A binder for this site had to reconcile two kinds of chemistry. The target, UPF0235 protein COU98_01365 from a bacterium of the candidate phyla, presented an exposed strand rich in charged side chains beside a cluster of hydrophobic ones. The binding effects described here may be plausible, but they and the structures behind them were computed, never measured.

Target sequence: MRIFVTAKPDAKQEKIERIDENHFIVWVKEPPIKGKANQAIIKALADFFNLPKSAIQIISGFTSKQKTVEIKCFKMENK

Starting antibody Fv: VH: QVQLQQSGAEVKKPGESLKISCEASGYDFTDYSIGWVRQMPGKGLEWMGIIYLSIDKIRYSPPFQGQVTITADRSITTAYLEWSSLKASDTAMYYCARDKTVINNKAVNPWGQGTLVTVSS VL: DIQMTQSPDSLAVSLGERATINCESSQTVALSFVGMNLLAWYQQKPGQPPKLLISWGNKLASGVPDRFSGSGSGTSFTLTISSLQAEDVAVYYCQQDLSIPYTFGQGTRLEIK

Predicted starting complex, target first:
């Protein structure tokens, strides 16, 4: 499953805001240098969803604030 | 410390305009969203709408679309709720709240103290 | 719109006893890709704004005692107060955060028996 992430690096604090089911804004303290912000985004999303970091993969927008992220979940909870 | 200070109580007549305010302090105003909630006398909570300040987007609950206007002034870190023509049915308590976020794996959701609006003939 | 229906409308519980408040949604409130339920619980005391207790897949809000817990899945959710305290007398609301409008339940009034 893929979500869209608007990245906000160099933030004063880490947080997540959801705009709709598949669009998230992610603030991280790390700078957008040497993949530091990208690693922090992966960790923040993993913690938020209660998933391992290995389930979270940036698949496009590695150097852009607009990213596509794949979430590898083995089951979908839908009632 | 995070605070949302709302403007004082209002007593109005039907047909009058009104703009109530929600002044934010203690955080980076444009990094958070502010929502508005109505509570009619003796009734429950009704979600009215939200302004996403980080992306300049406003969303309304359908009954409130076209009935109120949500705006903000970033220079004074203040969100507004505005009526062009009040009705008696607008009599209610109005709350602003900074939308739910997660900080240190805890939910954070500060609220204003509320603004009582009374609209009567 | 997702409708939220609470039960009961009011209840009375003795101090130190368990209080249970139910919330039912007209459709799922889970994020489809992870199963996280976007259901929140609020407490409101007379003359005060609502206070968030639980949201974001049952994340406890800052400063909320651990006697408050949320459970449930699909369309059926429960707020539990494991040992009722005098300060817990309030109206409690559920809210869904999945889709706009982010609707509230009608509220449940909790009193000391």
């Amino acid at each position: 499953m893929r979500i869209f992430v608007t990245a906000k690096p160099d933030a004063k604090q880490e947080k997540i805001e959801r705009i709709d089911e598949n669009h998230f804004i992610v603030w991280v303290k790390e700078p957008p240098i040497k993949g530091k912000a990208n690693q922090a985004i992966i960790k923040a999303l993993a913690d938020f969803f209660n998933l391992p970091k290995s389930a979270i993969q940036i698949i496009s927008g590695f150097t852009s604030k607009q990213k596509t992220v794949e979430i590898k979940c083995f089951k979908m909870e839908n009632k | 410390q995070v605070q949302l200070q709302q403007s004082g109580a209002e007593v109005k007549k039907p047909g009058e305009s009104l703009k109530i305010s929600c002044e934010a302090s203690g955080y980076d105003f444009t990094d958070y969203s502010i929502g508005w909630v109505r509570q009619m006398p003796g009734k429950g909570l009704e979600w009215m709408g939200i302004i996403y300040l980080s992306i300049d987007k406003i969303r309304y609950s359908p009954p409130f679309q076209g009935q109120v206007t949500i705006t903000a002034d970033r220079s004074i870190t203040t969100a507004y709720l505005e009526w062009s023509s009040l009705k008696a049915s607008d009599t209610a308590m109005y709350y602003c709240a900074r939308d739910k976020t997660v900080i240190n794996n805890k939910a954070v959701n500060p609220w204003g103290q509320g603004t009582l609006v009374t609209v009567s003939s | 719109d997702i409708q939220m229906t609470q039960s009961p409308d009011s209840l009375a519980v003795s101090l130190g006893e368990r209080a249970t408040i139910n919330c039912e949604s007209s459709q799922t409130v889970a994020l489809s890709f992870v199963g996280m339920n976007l259901l929140a619980w609020y407490q409101q005391k007379p003359g005060q704004p609502p206070k968030l207790l639980i949201s974001w897949g049952n994340k406890l809000a800052s400063g909320v005692p651990d006697r408050f817990s949320g459970s449930g899945s699909g369309t059926s959710f429960t707020l539990t107060i494991s040992s009722l305290q005098a300060e817990d007398v309030a109206v409690y609301y559920c809210q869904q955060d999945l889709s706009i409008p982010y609707t509230f339940g009608q509220g449940t009034r909790l009193e000391i028996k």

Residues are numbered sequentially along each chain; binder residues carry VH or VL, and unprefixed ones belong to the target. In the starting model, the VH loops lay against K15, E17, I19 and W27, while CDR-L1 covered a hydrophobic patch including I3, F24, F49 and I71. This design was the first lead.

## Trial 1: VH 102

VH V102->Y, in CDR-H3, raised predicted affinity. Valine had packed against F48, on a target helix. Tyrosine kept that contact and added a backbone-to-backbone hydrogen bond with I16, while VH N105 gained a bond to the D47 backbone and VH D31 lost one to K15. The larger ring may have seated the loop better between helix and strand. The edit was carried forward.

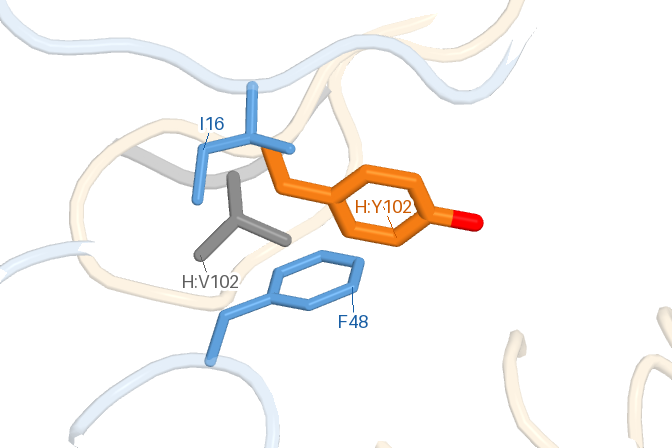
VH V102->Y beside I16 and F48, with the old side chain gray, the new one orange and target residues blue. Only one of the repeated predictions is pictured each time, with dashes for its possible hydrogen bonds; the description keeps to bonds found in a majority of the models.

## Trial 2: VH 55, VL 33 and VL 38

The combination of VH I55->K, VL F33->V and VL L38->Y scored far below the current lead. The original residues had touched I25, the hydrophobic patch and R18, respectively. The variant could not be placed reliably on the target, so its contacts were unknown. Shrinking the phenylalanine was a plausible cause, but no edit was isolated.

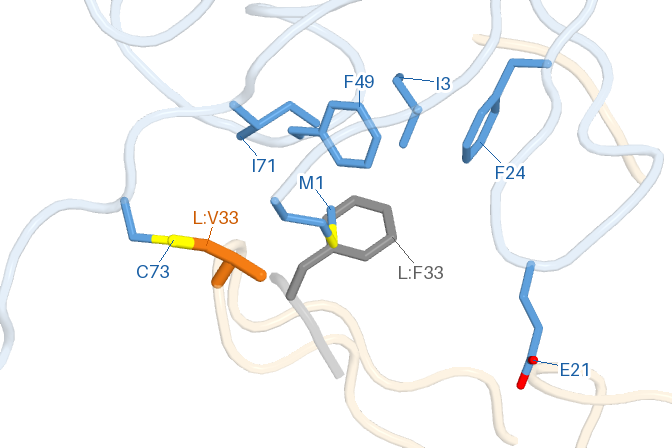
VL F33->V with target residues including I3, F24, F49 and I71.

## Trial 3: VL 38

VL L38->A, in CDR-L1, was expected to enhance affinity greatly. Leucine had pressed against R18, whereas alanine hardly reached it. VL W56 now packed against R18, VH Y102 met the I16 side chain, and VL S32 hydrogen-bonded through its backbone to E21, although VL L98 lost its bond to R18. The leucine had probably crowded the arginine and kept neighboring residues from settling. This variant became the current lead.

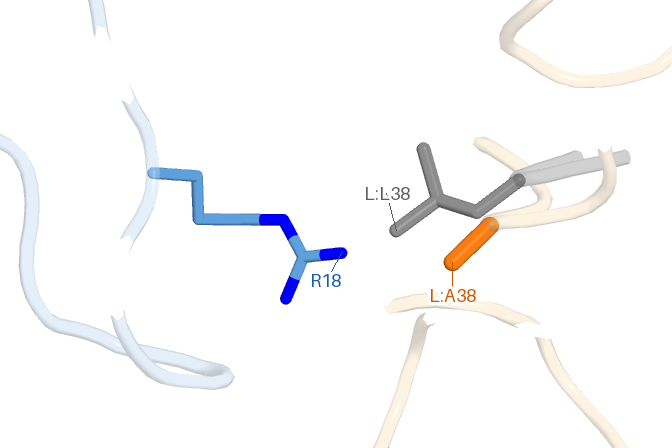
VL L38->A beside R18.

## Trial 4: VH 99

VH D99->N left predicted affinity essentially unchanged. The CDR-H3 aspartate had sat near the like-charged E17. Asparagine replaced that apparent repulsion with a hydrogen bond, and VH Y52 gained one to the I19 backbone. The contacts did not explain why this better pairing brought no gain, and the edit was set aside.

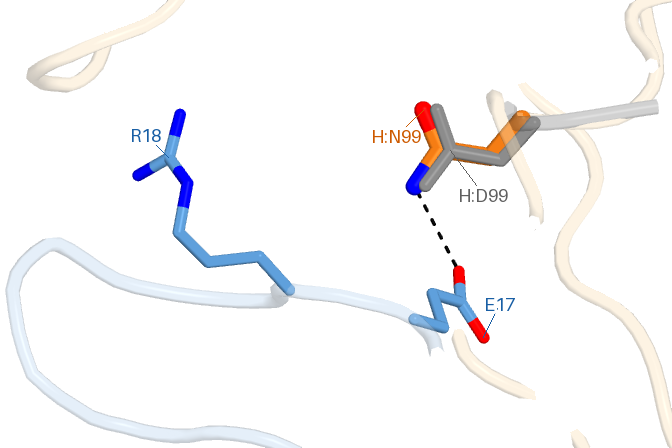
VH D99->N near E17 and R18.

## Trial 5: VH 54, VL 57 and VL 98

Together, VH S54->A, VL G57->A and VL L98->F ranked lower than the current lead. VH A54 kept the backbone hydrogen bond to K8 but lost serine's packing on W27. VL 57 made no lasting contact in either form, and VL F98 only grazed E21, against which leucine had rested. The salt bridge from VL D97 to R18 also disappeared, perhaps outweighing new VH contacts with K15 and I19.

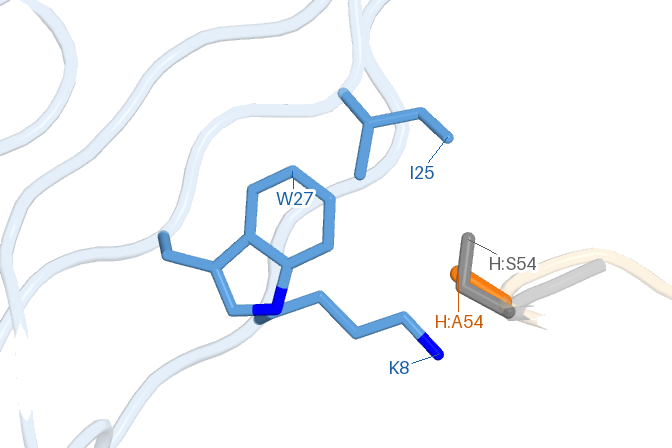
VH S54->A with K8, I25 and W27.

## Trial 6: VH 33, VL 34 and VL 56

With VH S33->N, VL V34->Y and VL W56->H, predicted affinity fell sharply. VH N33 preserved the hydrogen bond to E17. However, VL Y34 lay against K75 instead of F49, and the smaller VL H56 retained F48 but lost R18. Poorer coverage of F49 and R18 may have been responsible, although the edits could not be judged separately.

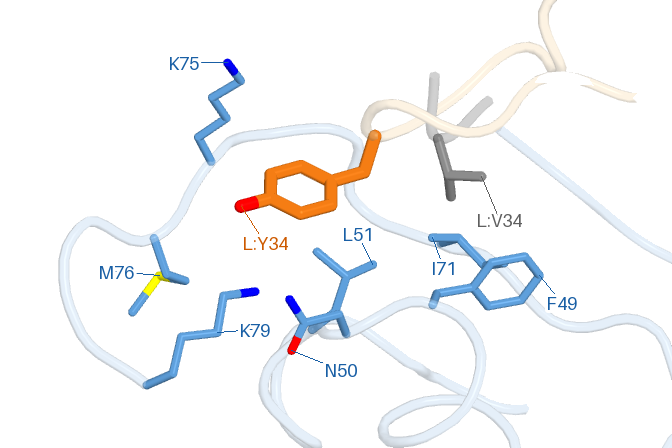
VL V34->Y with target residues including F49, I71 and K75.

## Trial 7: VH 99

VH D99->E was computed to be unfavorable. Glutamate kept the negative charge yet made scant contact with E17. The longer acid may have been harder to accommodate, but the contacts offered no clear explanation.

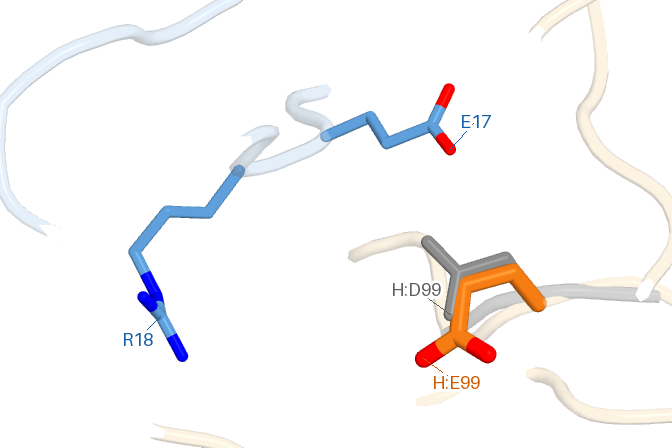
VH D99->E near E17 and R18.

## Trial 8: VH 33

VH S33->Y, in CDR-H1, was expected to reduce affinity severely. Serine had hydrogen-bonded to E17, and with tyrosine no dependable binding pose emerged. Both carry a hydroxyl, but tyrosine holds it at the end of a bulky ring, for which there was probably no room.

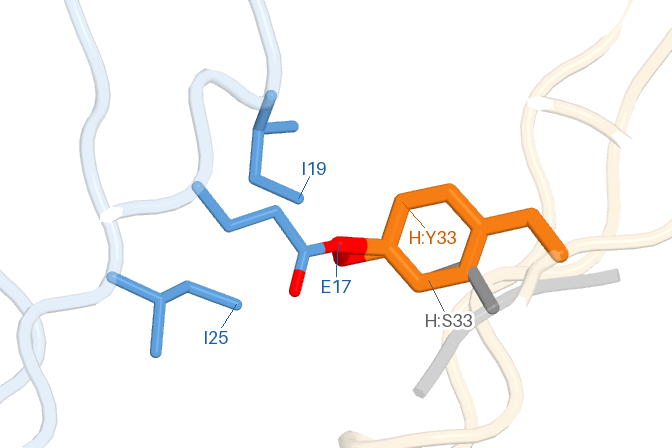
VH S33->Y with E17, I19 and I25.

## Trial 9: VH 52, VH 54 and VH 103

The variant carrying VH Y52->R, VH S54->L and VH I103->T ranked far lower. VH R52 formed a salt bridge with E17 while still touching I19, and VH T103 traded packing on Q13 for a hydrogen bond to the E14 backbone. VH L54 moved onto I25, abandoning K8 and W27. Salt bridges from VH D31 to K15 and VL D97 to R18 were lost, so the new charge pair apparently could not offset the wider disruption.

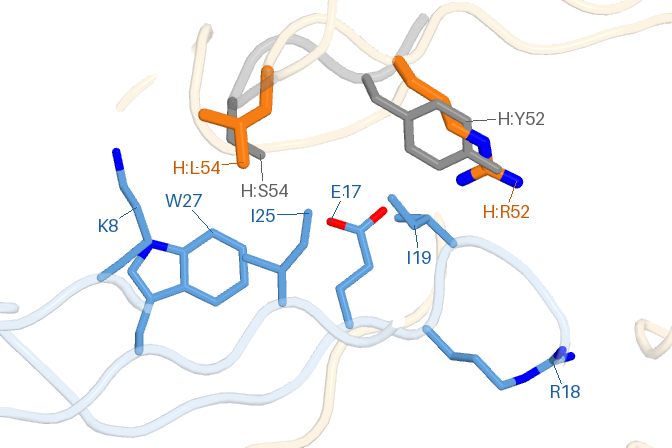
VH S54->L and VH Y52->R with target residues including K8, E17, I19, I25 and W27.

## Trial 10: VH 100, VL 31 and VL 33

Predicted affinity fell with VH K100->L, VL L31->F and VL F33->E. VH 100 was peripheral before and after. Glutamate at VL 33 left the hydrophobic patch, as might be expected of a charge that is costly to bury. VL F31 gave up R18 and covered M1, F24 and F49, perhaps compensating in part, but it did not reach I3 or I71.

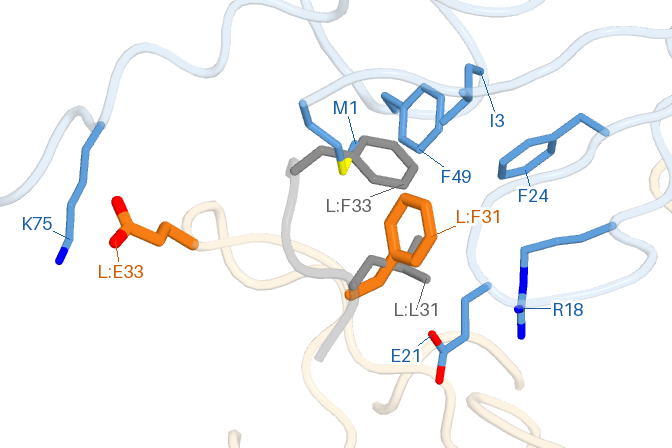
VL F33->E and VL L31->F, with the old binder overlaid on the new pose, near M1, I3, F24, F49 and K75.

## Trial 11: VH 54, VH 99 and VL 102

VH S54->A, VH D99->N and VL Y102->W together scored above the current lead. VH A54 held both K8 and W27, VH N99 hydrogen-bonded to E17, and VL W102 in CDR-L3 merely brushed I19, as tyrosine had. VH Y32 and VH Y52 gained hydrogen bonds to K15 and the I19 backbone. Since the asparagine alone had been neutral and the other edits were never tested singly, the gain belonged to the set. All three were carried forward.

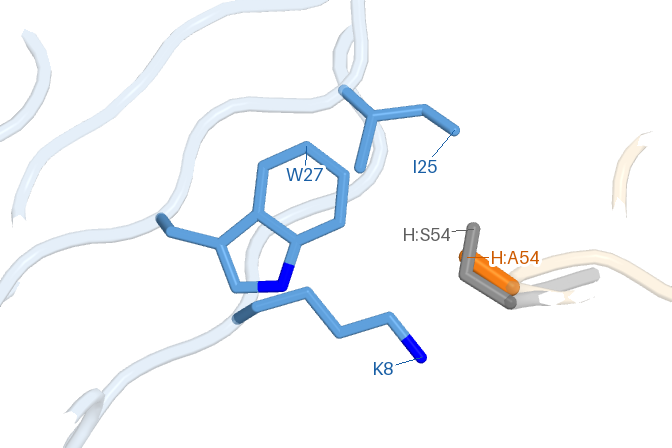
VH S54->A beside K8, I25 and W27.

## Trial 12: VH 52, VH 103 and VL 98

Combining VH Y52->R, VH I103->T and VL L98->F was computed to be unfavorable. VH R52 reproduced tyrosine's contacts with I19, VH T103 loosened the contact with Q13, and VL F98 added a backbone hydrogen bond to R18. Meanwhile, VH Y102 lost its packing on I16 and VL D97 its salt bridge to R18. That bridge had vanished in both trials containing VL F98, which was suggestive without isolating a cause.

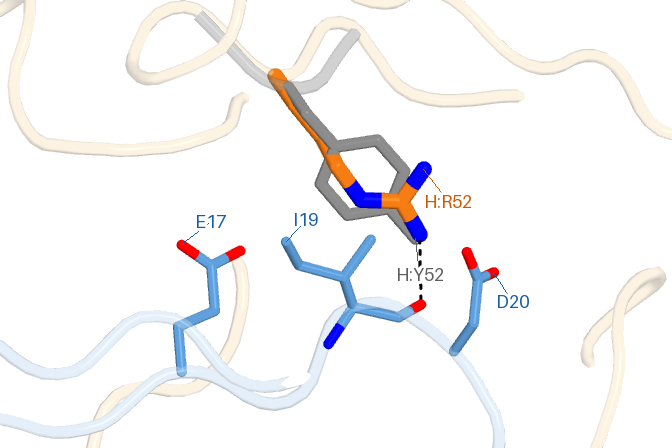
VH Y52->R with E17, I19 and D20.

## Trial 13: VH 33

After VH S33->I, predicted affinity dropped steeply. Isoleucine packed against I19 but could not hydrogen-bond to E17, and VH A54 lost hold of K8 and W27. As with tyrosine, added bulk seemed to disturb a position suited to a small polar residue.

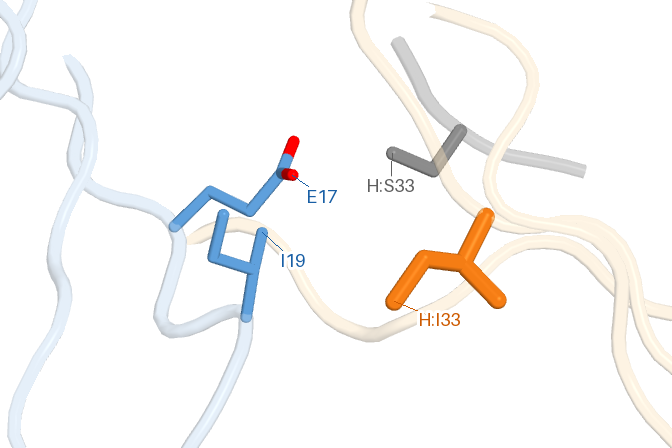
VH S33->I beside E17 and I19.

## Trial 14: VH 102

VH Y102->R scored far below the current lead. Arginine kept the backbone bond with I16 and the contact with F48, even adding a hydrogen bond to the F48 backbone. It no longer packed against I16, however, and its charge was probably ill suited to these nonpolar neighbors.

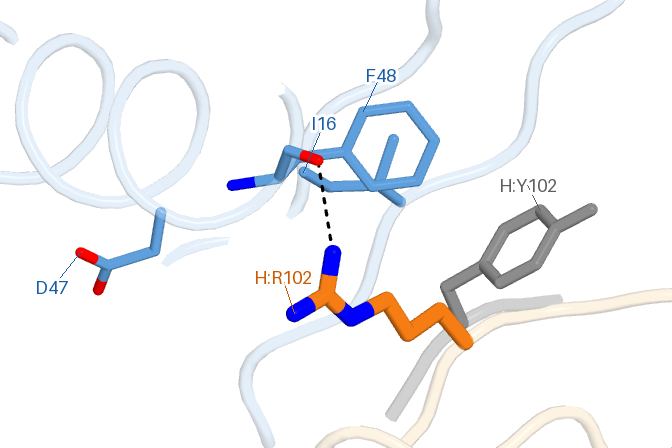
VH Y102->R with I16, D47 and F48.

## Trial 15: VL 34

VL V34->F was expected to reduce affinity. Phenylalanine retained F49 and also reached I71, but nearby VL L31 lost its contact with R18 and VL S32 its backbone bond to E21. The ring may have gained hydrophobic contact at the price of displacing CDR-L1.

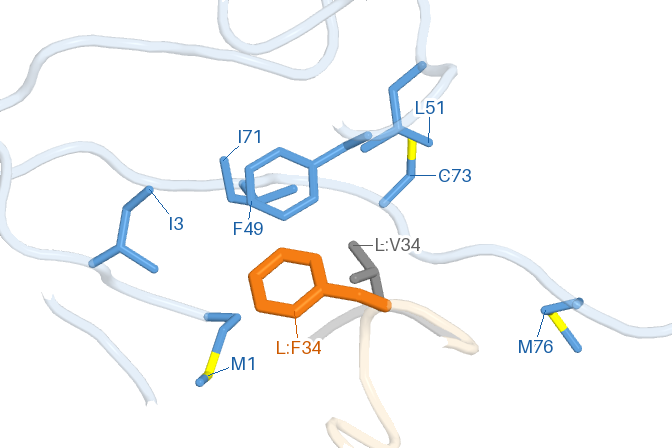
VL V34->F with target residues including F49, L51 and I71.

## Trial 16: VH 102

The edit VH Y102->M ranked lower. Methionine preserved the backbone bond and the F48 contact but not the packing on I16, and VH Y32 lost its bond to K15. A flexible nonpolar chain apparently filled this space less well than a flat ring.

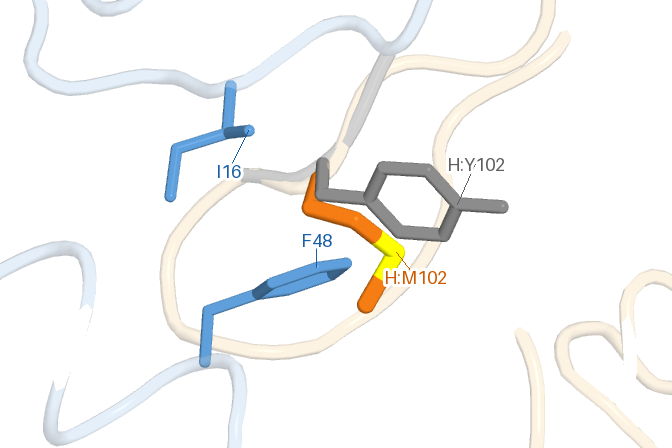
VH Y102->M beside I16 and F48.

## Trial 17: VH 59

VH R59->N, in CDR-H2, scored about level with the current lead and was not kept. Arginine had only skimmed D20, and asparagine made no persistent contact. Although VH Y32 lost its bond to K15, this peripheral position seemed to matter little.

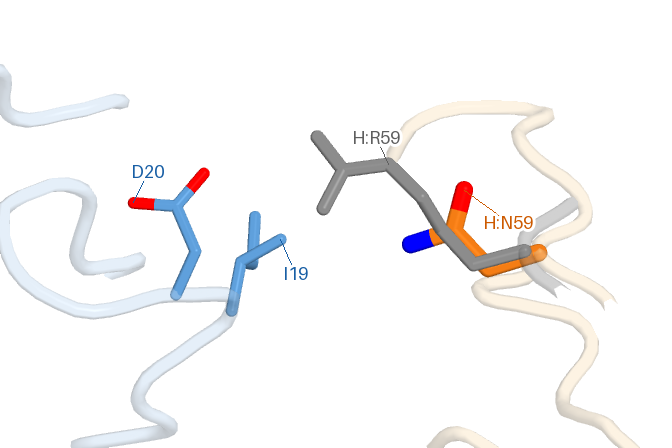
VH R59->N near I19 and D20.

## Trial 18: VH 102

With VH Y102->D, predicted affinity fell. The backbone bond and F48 contact survived again, while packing on I16 was lost and VH Y32 switched from K15 to Q13. Since arginine, methionine and aspartate all kept the backbone bond, tyrosine's advantage probably lay in its side chain.

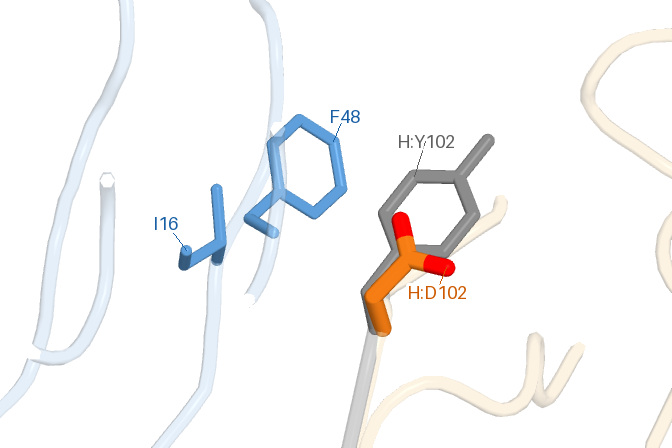
VH Y102->D beside I16 and F48.

## The resulting design

The best design was that of trial 11, carrying VH S54->A, VH D99->N, VH V102->Y, VL L38->A and VL Y102->W. It ranked far higher than the start, and its interface was modelled with confidence.

Final sequence: VH: QVQLQQSGAEVKKPGESLKISCEASGYDFTDYSIGWVRQMPGKGLEWMGIIYLAIDKIRYSPPFQGQVTITADRSITTAYLEWSSLKASDTAMYYCARNKTYINNKAVNPWGQGTLVTVSS VL: DIQMTQSPDSLAVSLGERATINCESSQTVALSFVGMNALAWYQQKPGQPPKLLISWGNKLASGVPDRFSGSGSGTSFTLTISSLQAEDVAVYYCQQDLSIPWTFGQGTRLEIK

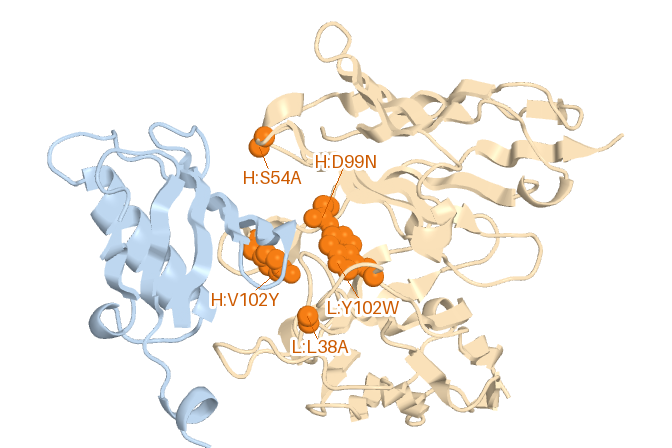
The final complex, with the target pale blue, the binder pale orange and side chains that differ from the start as orange spheres.

The predictions favored tyrosine at VH 102 against I16 and F48, a small hydrogen-bonding serine at VH 33 facing E17, and alanine at VL 38, leaving R18 room to meet VL W56 and VL D97. They favored compact valine at VL 34 against F49. The best models also kept aromatic VL F33 on the hydrophobic patch, a small residue at VH 54 near K8 and W27, and neutral VH N99 beside E17, though none of these was shown to help alone.

The predictions disfavored bulk at VH 33, VL 34 and VL 38, charged or flexible replacements at VH 102, and a longer acid at VH 99. New contacts generally did not improve predicted affinity when they came at the expense of established ones.